Mutating a minibinder against a thioredoxin-like protein

The target is a thioredoxin-like fold domain-containing protein from Chloroflexota.

Target sequence: MKQVLRVYVAEDCPGCVEACDTAFRIEQDYPHVSVQVIDVEKTSEAIPEEVFATPTYILNNRIVSLGNPGPTDIARWMQNPQSA

Starting binder sequence: SSYEEYKKEITGIIFEILDKVEENDVEAIKELLRELIEVAKEADDIRFAHLLRGLIRYLFRKFGEKVAELAFQLMNIVEKMEEKNQ

A model of the two together, with the target as the first chain:
């Protein structure tokens, strides 16, 4: 199963620099996960309605974090990768 | 940290709210908003203001008058956070 993590960010966003760093870390630690950082102000793609704040992390079709994740959250997401 | 504990509690309630939005269950949303209001009041931490403002706008856009009283109550709490801490 292909895993896709979308990280929604914005330019004047508290925590979005950390979110970009976190996205790079996930890409390194979980090479089987496709990580996409999406700037909600620049993207031509439709933004899910439930993305009302940034940063927001969506794994496949499920929000896994509102704001940046805590120390163990990422490992927990990857232990139970489920299709939506 | 109390911040990390409140963050888990606040985001947990918000996840439940989003589930009930998908179900269009306004009464469940209102009950969860009452719970969120109490937790946000207790946390009283400006670091939650951005997230809570986003949620308030989103819910008011979707449900309008049905959630207006509780959205207003939550907005007052957010405004107090911002006044106290800038």
């Amino acid at each position: 199963m292909k895993q896709v993590l979308r990280v929604y960010v914005a330019e004047d966003c508290p925590g979005c620099v950390e979110a970009c760093d976190t996205a790079f870390r996930i890409e390194q630690d979980y090479p089987h996960v496709s990580v996409q950082v999406i700037d909600v102000e620049k993207t031509s793609e439709a933004i899910p309605e439930e993305v009302f704040a940034t940063p927001t992390y969506i794994l496949n079709n499920r929000i896994v974090s509102l704001g940046n994740p805590g120390p163990t959250d990422i490992a927990r997401w990857m232990q139970n990768p489920q299709s939506a | 940290s109390s911040y990390e504990e409140y963050k888990k509690e606040i985001t947990g309630i918000i996840f439940e709210i989003l589930d009930k939005v998908e179900e269009n269950d306004v009464e469940a949303i209102k009950e969860l908003l009452r719970e969120l209001i109490e937790v946000a009041k207790e946390a009283d931490d400006i670091r939650f203001a951005h997230l809570l403002r986003g949620l308030i706008r989103y819910l008011f856009r979707k449900f309008g008058e049905k959630v207006a009283e509780l959205a207003f109550q939550l907005m007052n709490i957010v405004e107090k956070m911002e006044e106290k801490n800038q």

Every structure and binding effect described here is computed, and none has been measured.

If the starting binder gets two mutations, L to I at position 18 and L to V at position 55, it is predicted to bind worse. Both leucines, in helices 1 and 3, lie against F52 in a target loop. Their replacements still reach that ring, but binder L51 loses contact with it. Side chains that branch close to the backbone may fit less well here. The starting design remains the parent, the best design so far, on which each trial builds.

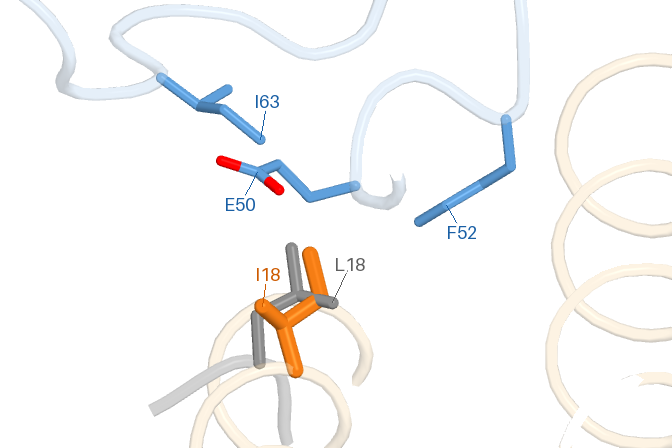
L to I at position 18 near target E50, F52 and I63, with the old side chain gray, the new one orange and target residues blue. These views use one predicted model apiece and draw its polar contacts as dashes; the description keeps to bonds found in a majority of the models.

A variant with K to R at position 7 and Y to T at position 58 is judged to bind far worse than the parent. Binder K7 had hydrogen bonded to the backbone of target N68, and Y58 had rested on target E49, E50 and F52. The variant cannot be placed reliably. Threonine is probably too small to cover that loop, though the arginine may share the blame.

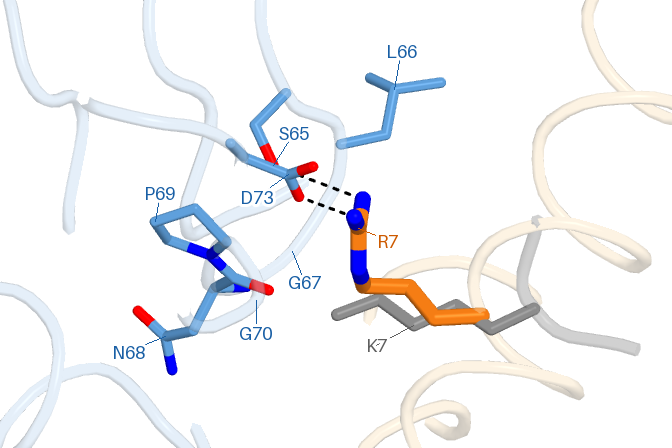
K to R at position 7, with target S65 through G70 and D73.

If you change G to V at position 54 and L to A at position 55, predicted binding drops sharply. Binder G54 only grazes target F52, while L55 sits against it. The new pose is uncertain, but the pair plausibly adds bulk where there is little room and removes it where it was useful.

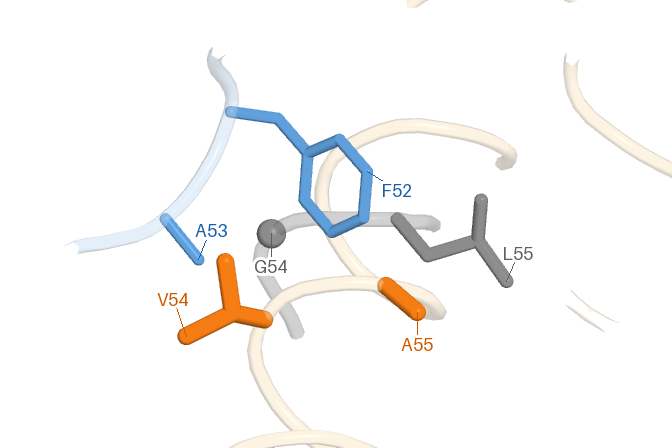
G to V at position 54 and L to A at position 55, with target F52 and A53.

For L to V at position 18 with G to F at position 54, the forecast is a steep decline in affinity. No dependable pose emerges. Valine shortens one of the binder's contacts with target F52, and a ring in place of glycine may take the space that F52 needs.

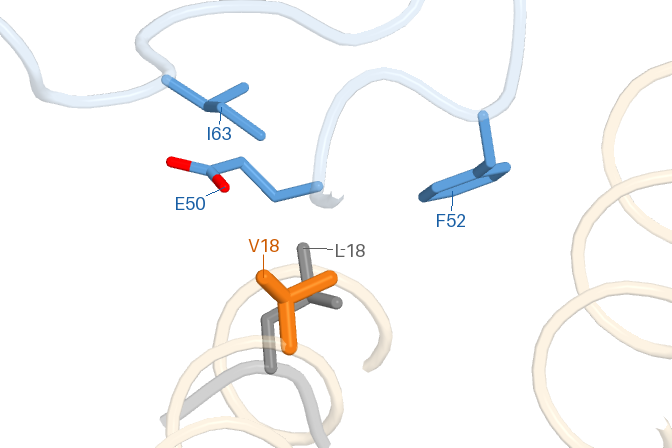
L to V at position 18, with target E50, F52 and I63.

When G to W at position 54 and Y to R at position 58 are introduced, modelled binding is greatly weakened. Arginine might seem a good partner for target E49 and E50, but it gives up the ring that lay across them and F52. Tryptophan may also crowd F52. With no trustworthy pose, these remain guesses.

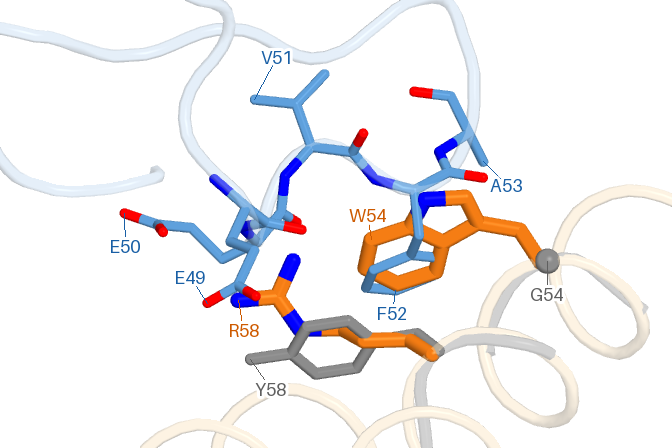
Y to R at position 58 and G to W at position 54, laid onto the parent's pose, with target E49 through A53.

If L to I at position 18 is paired with G to A at position 54, the binder is expected to bind worse. Even these modest changes beside target F52 leave the pose unresolved. Every replacement of binder G54 so far has done this, which suggests a tight space, although each came with a second mutation.

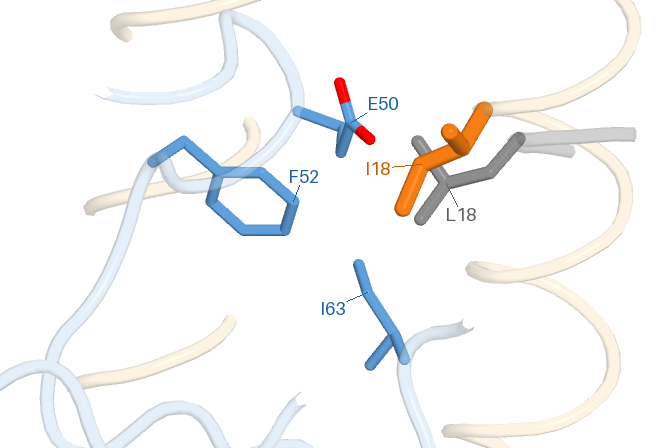
L to I at position 18, with target E50, F52 and I63.

Compared with the parent, the variant with K to Y at position 8 and Y to W at position 58 is computed to bind better. Binder K8 had no lasting contact, whereas Y8 hydrogen bonds to D73 in a target helix. W58 still covers target E49, E50 and F52, and adds hydrogen bonds to E49 and its backbone. Tryptophan offers a broad face and an NH donor, which seems to suit a loop both acidic and aromatic. Binder H50 also settles against target P14. Either mutation could account for the gain, and both enter the new parent.

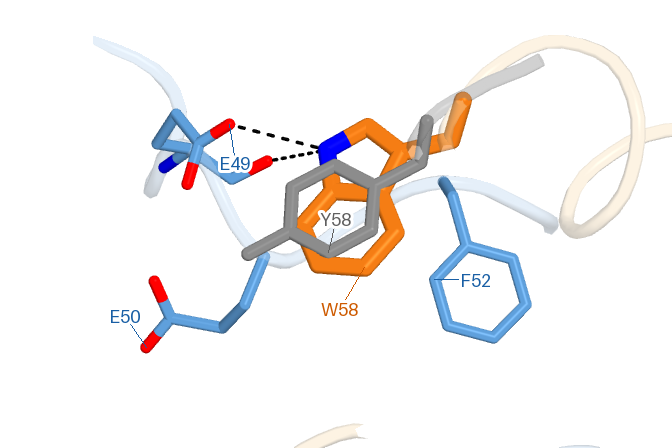
Y to W at position 58, with target E49, E50 and F52.

If you change A to S at position 49 and Q to E at position 73 of the binder, predicted binding stays about the same. These sites, in helices 3 and 4, make no persistent contact with the target before or after, which likely explains the indifference. Neither mutation is kept.

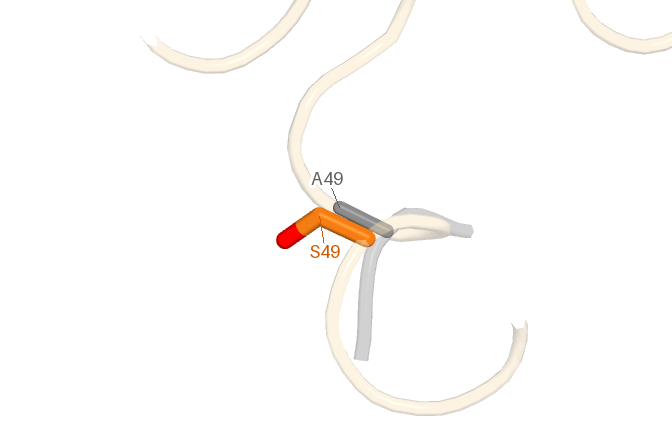
A to S at binder position 49, with no target residue close enough to draw.

With Y to K at position 8 and L to F at position 55, expected affinity falls below the parent's. Restoring lysine removes the hydrogen bond to target D73. Binder F55 still meets target F52, but I14 loses that contact, and W58 no longer packs against target E49 and E50. The larger ring may be unsettling its neighbours. The parent stands.

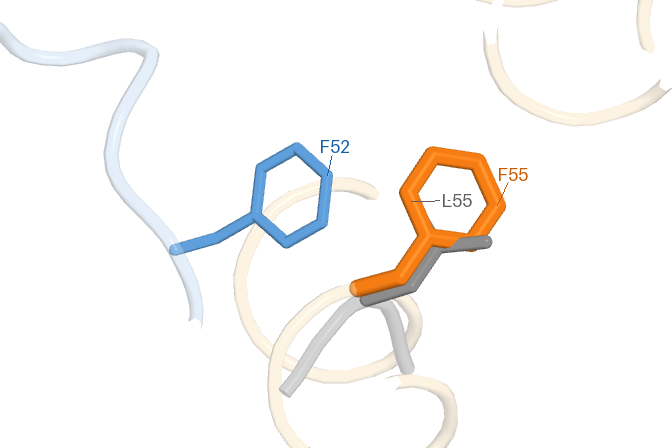
L to F at position 55, with target F52.

When E to R at position 4 and I to V at position 13 are introduced, computed binding improves. Binder E4 had no regular partner, while R4 reaches from the start of helix 1 to lie against target P71. Position 13 stays out of the interface either way. Arginine's reach is the more visible explanation, but the two were not tested apart. This variant becomes the parent.

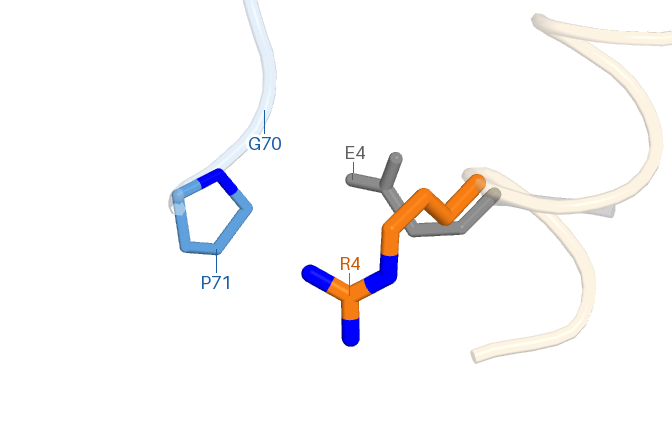
E to R at position 4, with target G70 and P71.

If the mutations are R to A at position 4 and L to F at position 55, the binder is predicted to bind worse. Alanine gives up the contact with target P71. F55 keeps touching target F52, yet binder I14 again loses it, and W58 loses its packing and side-chain hydrogen bond with target E49. Similar losses in both F55 variants suggest that phenylalanine is too bulky here.

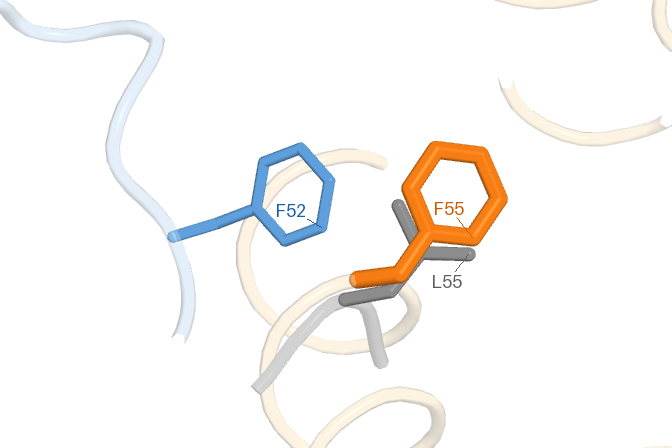
L to F at position 55, with target F52.

The variant with F to I at position 15 and W to L at position 58 is judged far weaker than the parent in the model. Binder I15 keeps phenylalanine's contacts with I63 and L66 on a target strand. L58, however, only brushes target E49 and F52, and its side chain cannot hydrogen bond. Elsewhere, binder R4 leaves target P71, and H50 loses both target P14 and a hydrogen bond to the T54 backbone. Binder L18 now meets target E50, but binder E22 comes close to that same negative charge. The binder seems to shift, plausibly for want of the tryptophan.

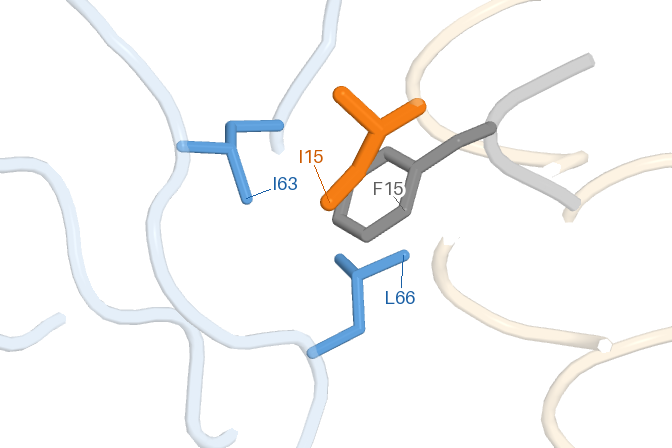
F to I at position 15, with target I63 and L66.

If you change I to V at position 14 and L to D at position 51, predicted binding plunges. In the parent, each of these residues touches both F52 and L66 of the target. The variant has no reliable pose. Burying a charged aspartate between greasy side chains is probably costly, and the shorter valine may leave a gap.

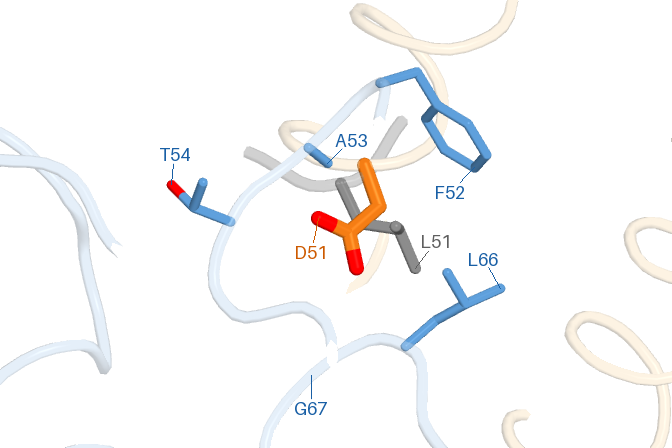
L to D at position 51, with target F52, A53, T54, L66 and G67.

For T to E at position 11 with L to D at position 55, the predicted result is a large loss of affinity. Binder T11 had leaned on target L66, and L55 on target F52. The model cannot settle on a placement, perhaps because both new acids face nonpolar partners, with acidic target residues nearby.

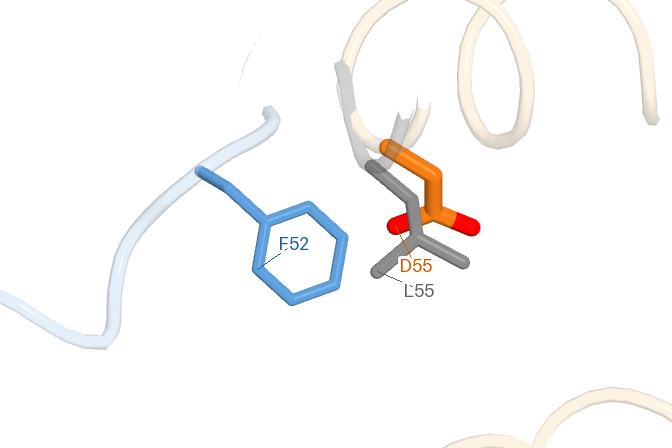
L to D at position 55, laid onto the parent's pose, with target F52.

When T to Q at position 11 and A to G at position 28 are introduced, modelled binding is greatly improved. Binder Q11 keeps the contact with target L66 and adds a hydrogen bond to its backbone. Glutamine's long, neutral side chain can plausibly lie along the leucine while its amide reaches the strand. Binder K7 loses its bond to the target N68 backbone, and position 28, in helix 2, stays away from the target. The contacts point to Q11, though an effect of G28 cannot be excluded. Both go into the new parent.

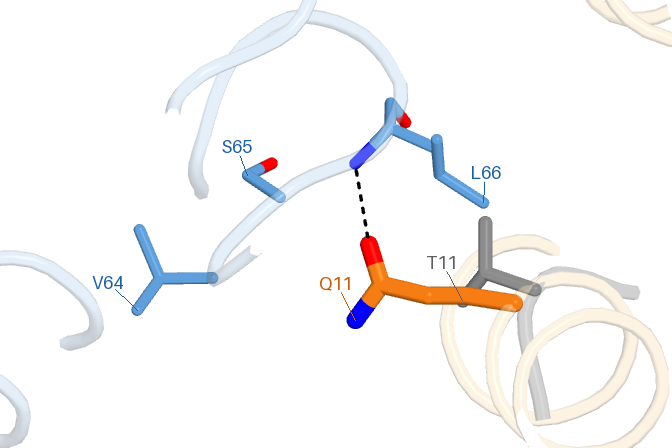
T to Q at position 11, with target V64, S65 and L66.

If Q to I at position 11 and F to L at position 15 are made together, the binder is expected to bind far worse. Isoleucine cannot supply the hydrogen bond to the target L66 backbone, and leucine offers target I63 and L66 less surface than phenylalanine did. Either could matter, as the pose is too uncertain to read. The parent is retained.

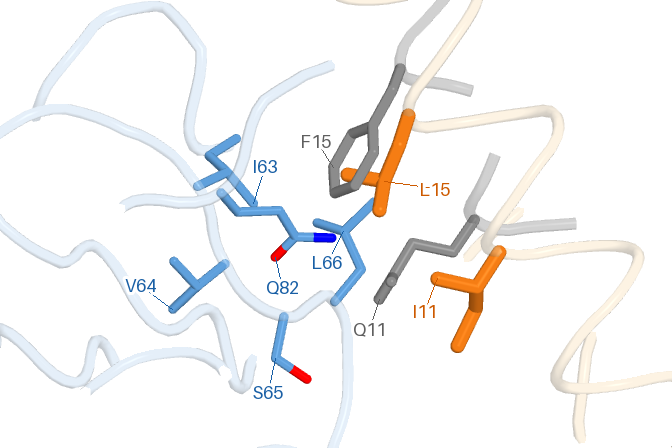
F to L at position 15 and Q to I at position 11, with target I63 through L66 and Q82.

That parent is the best design overall. It carries R4, Y8, Q11, V13, G28 and W58, has a confidently modelled interface, and is predicted to bind far better than the start.

Final binder sequence: SSYREYKYEIQGVIFEILDKVEENDVEGIKELLRELIEVAKEADDIRFAHLLRGLIRWLFRKFGEKVAELAFQLMNIVEKMEEKNQ

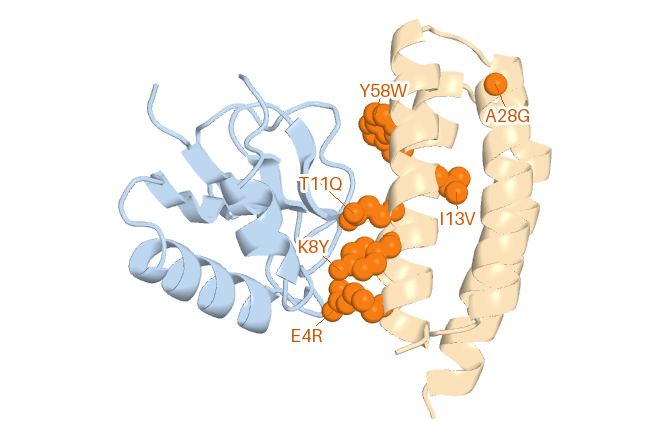
The final complex, with the target pale blue, the binder pale orange and side chains that differ from the start as orange spheres.

For this target, the predictions favor a snug nonpolar core around its F52, I63 and L66. Binder I14 and L51 bridge F52 and L66, L18 and L55 add to the pocket for F52, and F15 covers I63 and L66. Glycine appears to be the safest choice at binder position 54.

Around that core, they favor side chains that can both pack and hydrogen bond: W58 on the target's E49 to F52 loop, Q11 at target L66 and Y8 at target D73. In the final model, binder R4 lies against target G70 and bonds to the N68 backbone, while K7 bonds to target S65 and the L66 backbone. Binder H50 engages target P14 and the T54 backbone, and K62 forms a salt bridge with target E49.

The predictions argue against acids at binder positions 11, 51 and 55, added bulk at 54, a smaller or larger side chain at 55, and losing the aromatic ring at 58. Since the mutations always came in pairs, each of these preferences is an inference.